# Side-chain replacements in a nanobody against a DUF6908 protein

The target is a DUF6908 domain-containing protein from Halobacteria.

Target sequence: MKVVQEILAQFGIHSIEQMDVNESYTVEVPGYNDLTIEKVGQQQISVAHHYVQRCDLMCDPEIVFRVENGEWVPIEYTQHPRVYQRDEDGLQLNGFIERWDRNLRQQGFVEAAEK

Starting nanobody, numbered sequentially along the chain: QVQLQESGGGLVQAGGSLRLSCAASGGLFEIYNMAWFRQAPGKAREFAAGISTSGDSTDYEDSVKGRFTISRDNAKNTMYLQMNSLKPEDTAVYYCAAIVPGHKSLSVGPEDADYWGKGTQVTVSS

Co-folded model of the target and the binder:
């Protein structure tokens, strides 16, 4: 997720160790659900689009990455209400992450995060 | 990479019905929003119907609402479009599309689709 690392760098975050657990950053682009990047464990970052339904915050999607030595390995995929996958050794998402990364750039999430 | 193939198109008389299918392969079908687009002769490709990853939410272009029903079967990696009460103005090439989630609406433009099928012709005669 190169776009996510670029967004974090704009907030002064260059490694996961610079974030506290539960520290999060949200980027808003009109027409798209908000993008939230959150540290959810000592070596885990969540990347999610969120929307509100009936006063509940919903994920569509959320991916949790294990981040070790600069390597981002997807280990959990959530999409409310019914899609959940987990693999501690790494999910096989068949190009989904690469497409999502490209889309976030084209949709303007890096630009929206600037200042 | 997700690959998409439409089937079920053909010639039908006005008032008739058709069921289109879109078979997906090469990827995790259940993690994509899906849509049907159509392109009438000499016109732009336009949204017709959309469905969320789970199938719990749907949206339709106004001119097909109440006549068309989008559905999906994630176990079979297949999306469907049931088209009833067909009109000559429904004549078009119908395309299935897969969309990475993140848009606020299921009703999207063709620029928002991440993968496309090759299309199937539907012709409605008067």
């Amino acid at each position: 997720m190169k776009v996510v690392q670029e967004i974090l760098a704009q907030f002064g975050i260059h490694s996961i160790e610079q974030m506290d657990v539960n520290e999060s950053y949200t980027v808003e682009v009109p027409g798209y659900n908000d993008l939230t990047i959150e540290k959810v464990g000592q070596q885990q970052i969540s990347v999610a689009h969120h929307y509100v339904q009936r006063c509940d915050l919903m994920c569509d999607p959320e991916i949790v990455f294990r981040v070790e030595n600069g390597e981002w390995v997807p280990i959990e995929y959530t999409q409310h209400p019914r899609v959940y996958q987990r693999d501690e050794d790494g999910l096989q998402l068949n190009g989904f992450i690469e497409r999502w990364d490209r889309n976030l750039r084209q949709q303007g999430f890096v630009e929206a995060a600037e200042k | 990479q997700v690959q998409l193939q439409e089937s079920g198109g053909g010639l039908v008389q006005a008032g008739g019905s058709l069921r289109l299918s879109c078979a997906a392969s090469g990827g995790l079908f259940e993690i994509y929003n899906m849509a049907w687009f159509r392109q009438a002769p000499g016109k732009a490709r336009e949204f017709a119907a959309g469905i969320s990853t789970s199938g719990d939410s749907t949206d339709y272009e106004d001119s097909v609402k109440g006549r068309f029903t989008i559905s999906r079967d994630n176990a079979k990696n297949t999306m469907y479009l049931q088209m009833n009460s067909l009109k000559p103005e429904d004549t078009a090439v119908y395309y299935c599309a897969a969309i990475v989630p993140g848009h606020k609406s299921l009703s999207v433009g063709p620029e928002d689709a991440d993968y496309w099928g090759k299309g199937t012709q539907v012709t409605v005669s008067s």

All structures and effects on binding described here are computed from models of the interface, and none is measured.

## Asp56 to Tyr

Replacing Asp56 with Tyr in CDR2 causes a large predicted loss of affinity, so the starting sequence remains the working design. The aspartate forms a salt bridge with target Arg82, whereas the tyrosine only grazes that residue. A bulky, neutral ring seems a poor substitute for a short carboxylate beside this arginine.

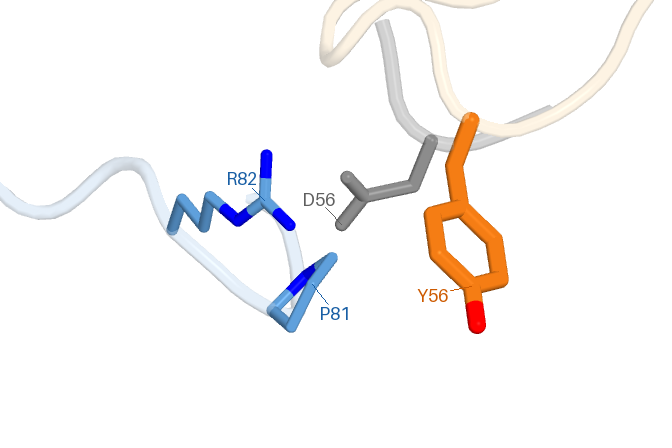
Asp56 to Tyr near target Pro81 and Arg82, with the old side chain in gray, the new one in orange and target residues in blue. The close-ups each come from a single predicted structure, whose polar contacts are dashed; the text counts only contacts that most of the models share.

## Gly102 to Leu

With Leu in place of Gly102 in CDR3, predicted affinity falls sharply, and the mutant is discarded. The glycine makes a backbone-to-backbone hydrogen bond with target Asn33, but the leucine mutant cannot be placed reliably. Having no side chain, glycine may allow a close approach that leucine obstructs.

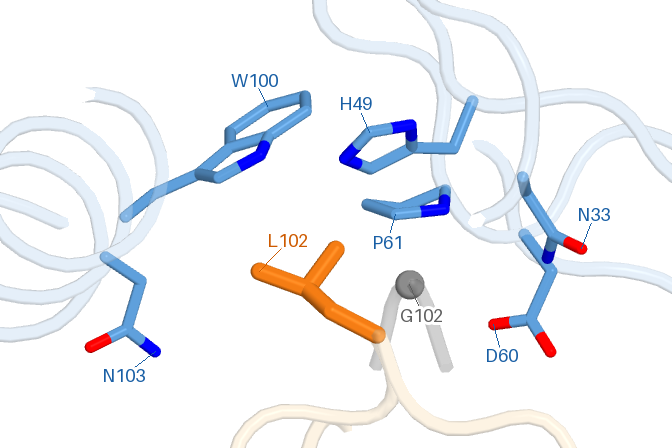
Gly102 to Leu, with target Asn33, His49, Asp60 and Trp100.

## Ser54 to Asn

Changing Ser54 to Asn in CDR2 is expected to hurt binding, and the serine stays. Its backbone hydrogen bond to target Arg82 gives way to packing against target Pro81, and the binder's Asp56 loses its salt bridge. The larger side chain may fit this spot less well.

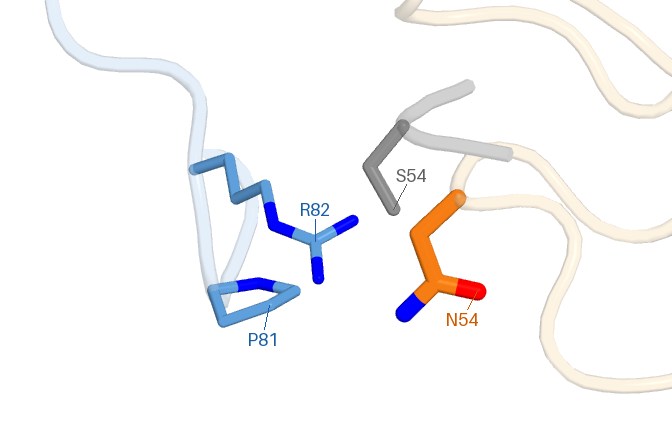
Ser54 to Asn beside target Pro81 and Arg82.

## Pro101 to Tyr

Predicted binding is much weaker when Pro101 in CDR3 becomes Tyr, so the working design is unchanged. Proline rests against target Asp60 and Phe96, while the mutant has no dependable modelled position. Proline's compact ring also restricts the backbone, and may shape the loop for this site.

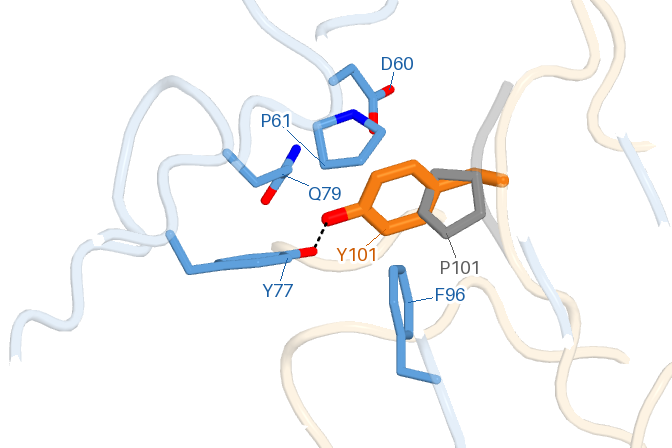
Pro101 to Tyr, with target Asp60, Pro61, Gln79 and Phe96.

## Val100 to Met and Ser107 to Arg

Together, Val100 to Met and Ser107 to Arg in CDR3 give a predicted gain, and both enter the working design. Like valine, methionine packs against Phe96, Arg99 and Trp100 on a target helix, where its longer, flexible side chain may fit more comfortably. Neither residue at binder position 107 touches the target consistently.

Nearby, binder Pro101 adds packing with target Pro61 and Gln79, and binder Gly102 gains a backbone hydrogen bond with target Asp60, although binder Thr53 loses contact with Gln79. CDR3 appears better seated, but neither replacement can be credited alone.

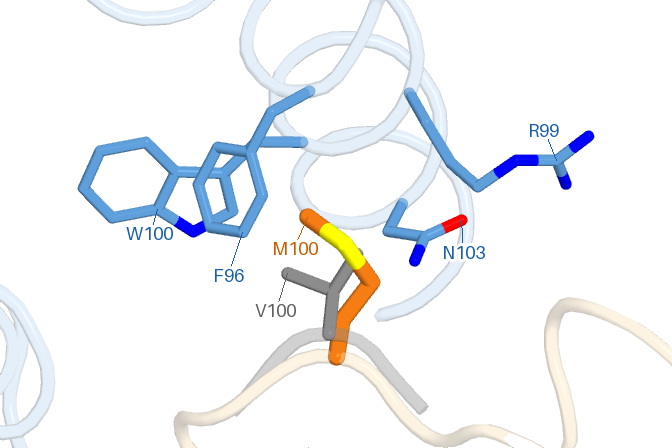
Val100 to Met, with target Phe96, Arg99, Trp100 and Asn103.

## Tyr32 to Ser and Pro101 to Gly

Pairing binder Tyr32 to Ser in CDR1 with Pro101 to Gly lowers predicted affinity greatly, and neither is kept. Serine loses the tyrosine's slight contact with target Phe96. Glycine gives up the proline's packing and merely brushes target His49 and Asp60, while binder Gly102 loses a hydrogen bond to Asp60. Reduced packing and a looser loop could both contribute.

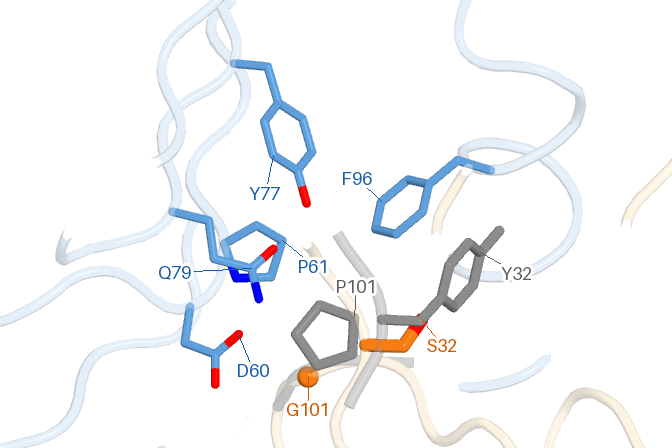
Pro101 to Gly and Tyr32 to Ser, with target Asp60, Pro61, Gln79 and Phe96.

## Ile31 to Leu and Ser105 to Asp

Predicted affinity rises with Ile31 to Leu in CDR1 and Ser105 to Asp in CDR3, making this mutant the working design. Leucine keeps the hydrophobic packing on target Tyr77 and Phe96, but lacks isoleucine's contact with Val83 and backbone hydrogen bond to Gln79. Binder position 105 has no lasting target contact before or after.

Elsewhere in the binder, Leu28 packs against target Leu93, and Thr53 recovers its packing and hydrogen bond with Gln79. These adjustments may outweigh the lost contacts, though the share of each replacement is unknown.

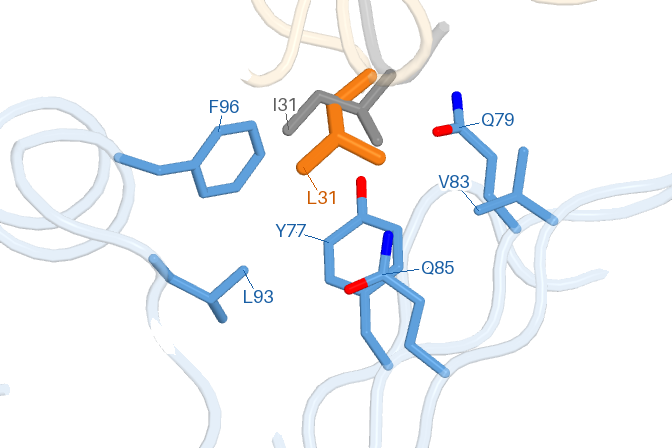
Ile31 to Leu, with target Tyr77, Gln79, Val83, Leu93 and Phe96.

## Gly102 to Trp and His103 to Lys

A large predicted loss follows Gly102 to Trp combined with His103 to Lys in CDR3, and the pair is dropped. In the working design, the glycine backbone hydrogen-bonds with target Asn33 and Asp60, and the histidine lies against target Tyr32. The mutant's placement is uncertain. Crowding at position 102 would fit the leucine result, but the lysine may also matter.

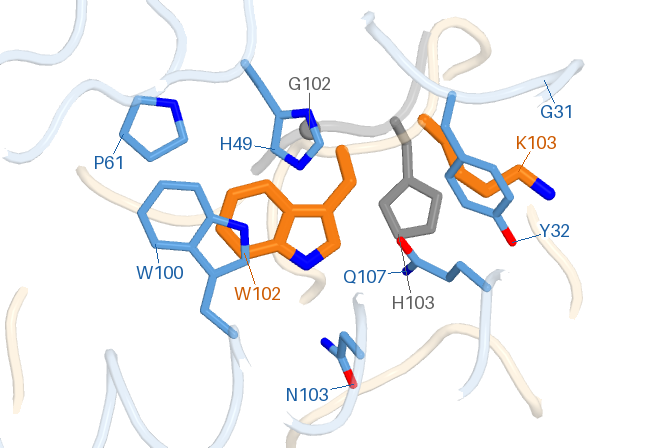
Gly102 to Trp and His103 to Lys, with target Gly31, Tyr32, His49 and Trp100.

## Thr53 to Ser

Trimming Thr53 to Ser in CDR2 is expected to help binding, and the replacement is carried forward. Serine retains the hydroxyl group and the hydrogen bond to target Gln79, while giving up threonine's packing on it. Binder Leu31 gains a backbone hydrogen bond to the same glutamine and packs against target Val83. Removing a methyl group may let CDR1 and CDR2 settle together around Gln79.

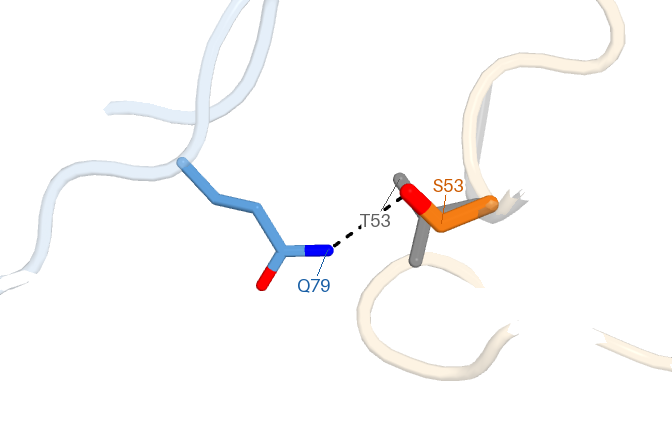
Thr53 to Ser beside target Gln79.

## Pro101 to Val

Pro101 to Val makes predicted binding far weaker, so proline is retained. Valine still packs on target Pro61 and Phe96 and reaches Trp100, but loses Asp60 and Gln79. Binder Met100 trades target Phe96 and Arg99 for Asn103, and binder Leu31 leaves Val83. A new salt bridge from binder Asp114 to target Arg99 does not compensate. Since valine is close to proline in size, the ring's shape and backbone constraint probably matter.

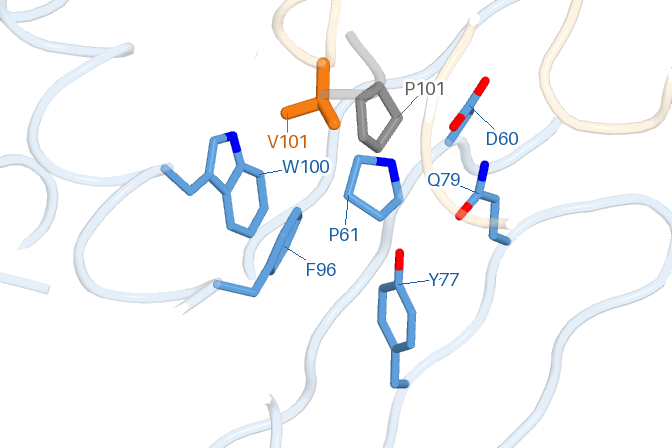
Pro101 to Val, with target Asp60, Pro61, Gln79, Phe96 and Trp100.

## Leu31 to Ser and Ser54 to Asn

The mutant carrying Leu31 to Ser and Ser54 to Asn shows a steep fall in predicted affinity and is set aside. Ser31 hydrogen-bonds to target Tyr77 and Gln79, but loses leucine's packing on Tyr77, Val83 and Phe96. Asn54 lacks the backbone bond to target Arg82 and hardly reaches Pro81, and binder Leu28 leaves target Leu93 and Asn94. Polar contacts may be a poor trade for hydrophobic packing, although Asn54 already carries a predicted cost alone.

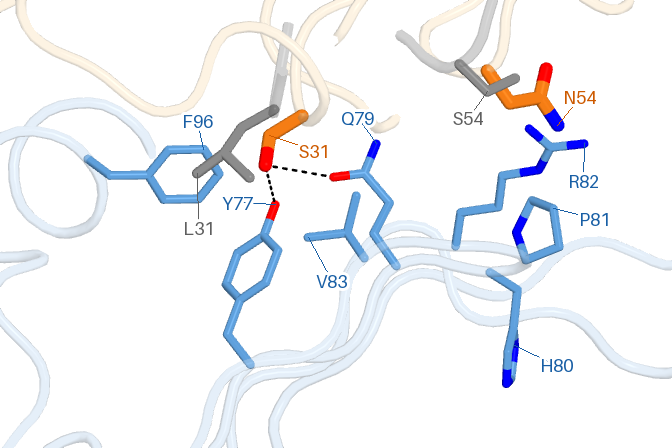
Leu31 to Ser and Ser54 to Asn, with target Tyr77, Gln79, Pro81, Arg82, Val83 and Phe96.

## Leu31 to Met and Asp114 to Thr

Combining Leu31 to Met with Asp114 to Thr in CDR3 brings a predicted loss, and the working design stands. Methionine reproduces leucine's contacts, and binder Glu30 gains packing on target Val83. Threonine still rests against target Arg99 but lacks aspartate's hydrogen bond to Asn103. Losing that bond and a negative charge near the arginine is a plausible cause, though the replacements are not tested separately.

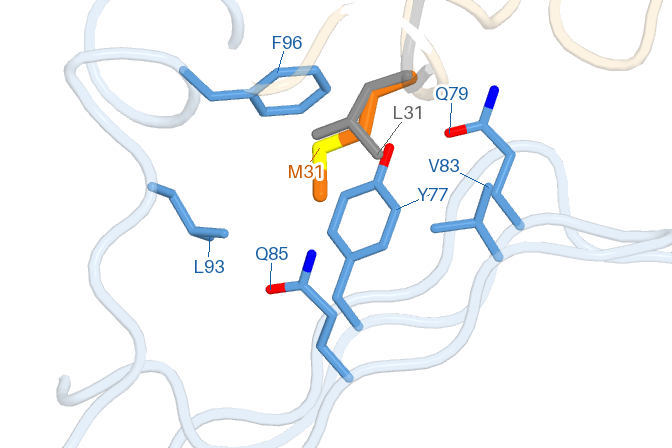
Leu31 to Met, with target Tyr77, Gln79, Val83 and Phe96.

## Leu31 to Ile and Pro101 to Phe

Leu31 to Ile together with Pro101 to Phe is expected to hurt binding severely, and both are rejected. Isoleucine keeps target Val83 and Phe96 but packs on Gln79 instead of Tyr77. Phenylalanine loses target Asp60 and Gln79, and its backbone bonds to Gln107 on the helix. Binder Leu28 and Tyr32 lose their packing too. Because earlier working designs accommodate Ile31, the missing proline is the likelier cause.

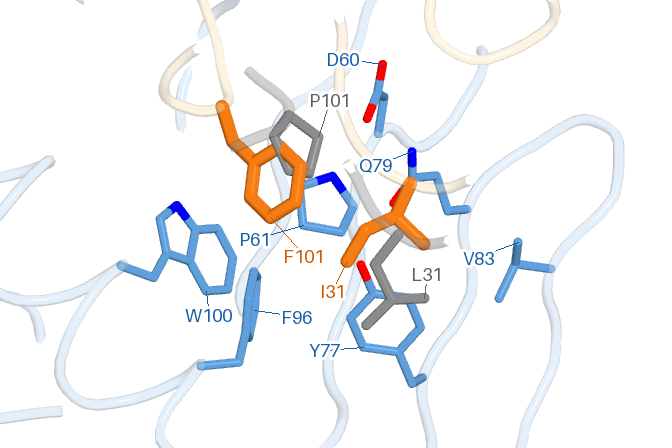
Pro101 to Phe and Leu31 to Ile, with target Asp60, Tyr77, Gln79, Val83 and Phe96.

## Gly27 to Asp and Gly102 to Val

Predicted affinity drops greatly with Gly27 to Asp in CDR1 and Gly102 to Val, so both glycines stay. Asp27 loses a marginal contact with target Asn94. Val102 keeps the backbone bond with target Asn33 and packs on His49, but no longer bonds to Asp60, while binder Pro101 loses target Asp60 and Pro61. The side chain at 102 may push the loop off this strand, though an effect of Asp27 cannot be excluded.

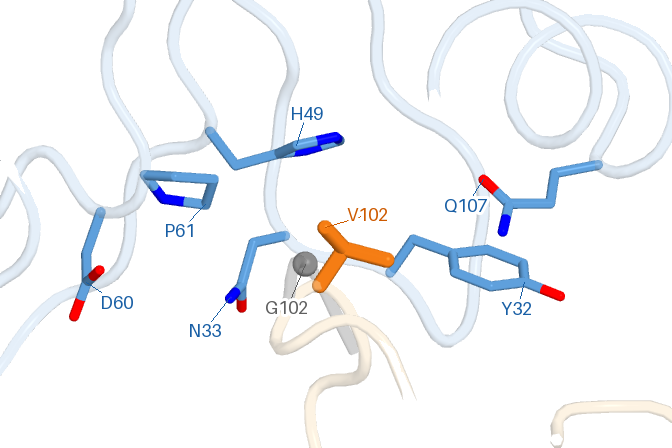
Gly102 to Val, with target Asn33, His49, Asp60 and Pro61.

## Tyr32 to Asn and Pro101 to Glu

Binder Tyr32 to Asn with Pro101 to Glu gives much weaker predicted binding and is not adopted. Asparagine loses the aromatic packing on target Phe96. Glutamate gives up target Asp60, Pro61 and Gln79 and lies against the helix, packing on Phe96 and Trp100 and hydrogen-bonding to Asn103 and Gln107. Binder Met100 loses Phe96 and Arg99. The shift resembles that with valine, again suggesting that proline positions the loop.

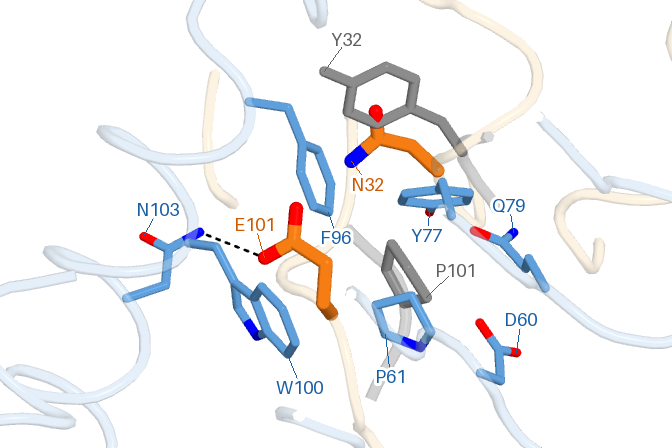
Pro101 to Glu and Tyr32 to Asn, with target Asp60, Phe96, Trp100 and Asn103.

## Ser54 to Ala

Ser54 to Ala leaves predicted affinity essentially unchanged, and the working design keeps serine. Alanine packs on target Pro81 and Arg82, but the backbone hydrogen bond to Arg82 and the salt bridge from binder Asp56 both disappear. Asn54 loses those same bonds, so its predicted cost may owe more to size. Likewise, the missing salt bridge may not fully explain the Tyr56 result.

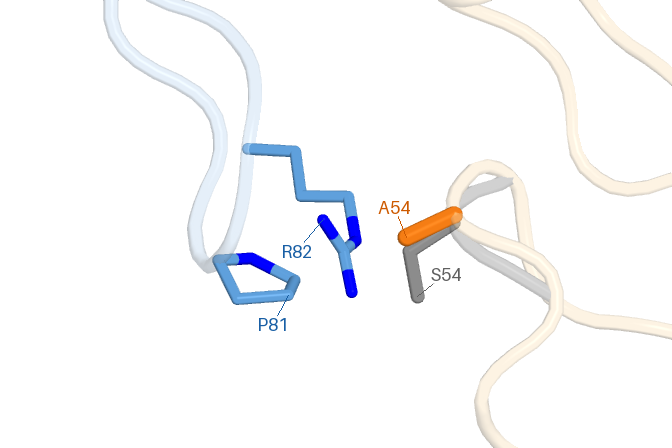
Ser54 to Ala beside target Pro81 and Arg82.

## Tyr32 to Glu and Gly102 to Tyr

Replacing binder Tyr32 with Glu and Gly102 with Tyr produces a large predicted loss, and the mutant is discarded. The original residues pack on target Phe96 and hydrogen-bond with target Asn33 and Asp60, respectively. No trustworthy arrangement emerges for the mutant, so contacts cannot explain the result, but it agrees with the other additions of bulk at 102.

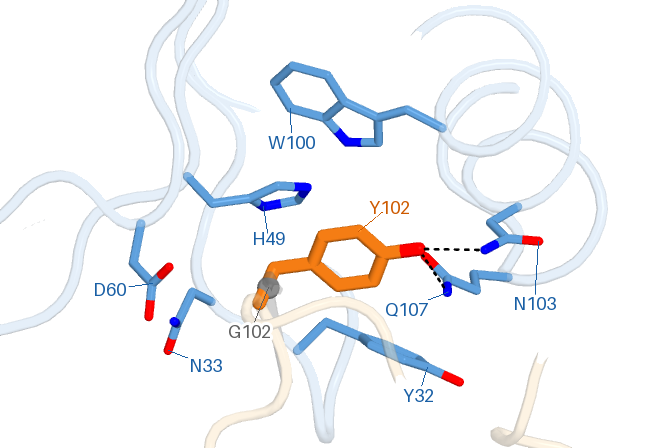
Gly102 to Tyr, with target Asn33, His49, Asp60 and Trp100.

## Gly26 to Leu and Pro101 to Lys

With Gly26 to Leu in CDR1 and Pro101 to Lys, predicted affinity falls a long way, and neither is carried forward. Leu26 loses glycine's faint contact with target Asn94. Lysine forms a salt bridge with target Asp60, but gives up the packing on Pro61, Gln79 and Phe96. Binder Gly102 loses its backbone pairing with Asp60, and binder Leu31 loses Gln79 and Val83. A complementary charge apparently cannot replace proline's fit, although Leu26 may share the cost.

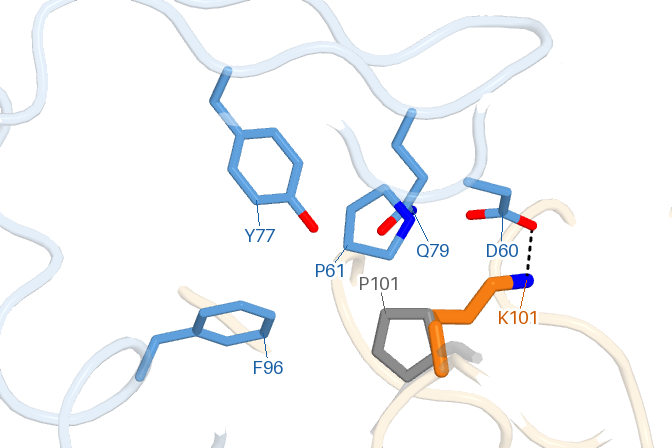
Pro101 to Lys, with target Asp60, Pro61, Gln79 and Phe96.

## The final design

The best design overall carries Ile31 to Leu, Thr53 to Ser, Val100 to Met, Ser105 to Asp and Ser107 to Arg. Its predicted binding is far stronger than that of the starting nanobody, and its interface is modelled with confidence.

Final sequence: QVQLQESGGGLVQAGGSLRLSCAASGGLFELYNMAWFRQAPGKAREFAAGISSSGDSTDYEDSVKGRFTISRDNAKNTMYLQMNSLKPEDTAVYYCAAIMPGHKDLRVGPEDADYWGKGTQVTVSS

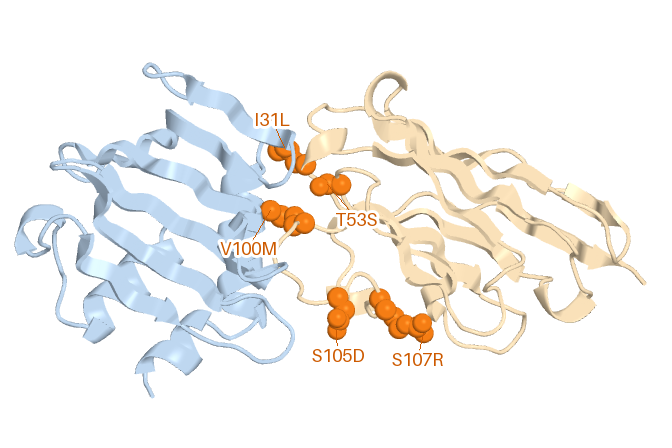
The final complex, with the target in pale blue, the binder in pale orange and side chains that differ from the start as orange spheres.

## What this target wants from a binder

The predictions favor hydrophobic packing around target Phe96, supplied by binder Leu31, Tyr32, Met100 and Pro101, with Leu28 resting on nearby target Leu93. Leu31 and Met100 each arrive with a second replacement, and Tyr32 is never changed alone, so their individual contributions are uncertain.

The clearest preference is for Pro101 followed by Gly102. This compact pair packs against the target strand at Asp60 and Pro61 and offers backbone hydrogen bonds to Asp60 and Asn33. Binder His103 and Lys104 extend the contact along the target loop from Gly31 to Asn33.

In CDR2, the predictions favor serine at 53 to hydrogen-bond with target Gln79, a small residue such as serine or alanine at 54, and aspartate at 56 facing target Arg82. They also support keeping binder Asp114 beside target Arg99 and Asn103, though less directly.

The changes to avoid are replacing Pro101, adding a side chain at 102, introducing bulk at 54 or 56, and probably putting small polar or charged residues at binder positions 31 and 32. New hydrogen bonds and salt bridges bring no predicted gain in these mutants when they come at the expense of the central packing.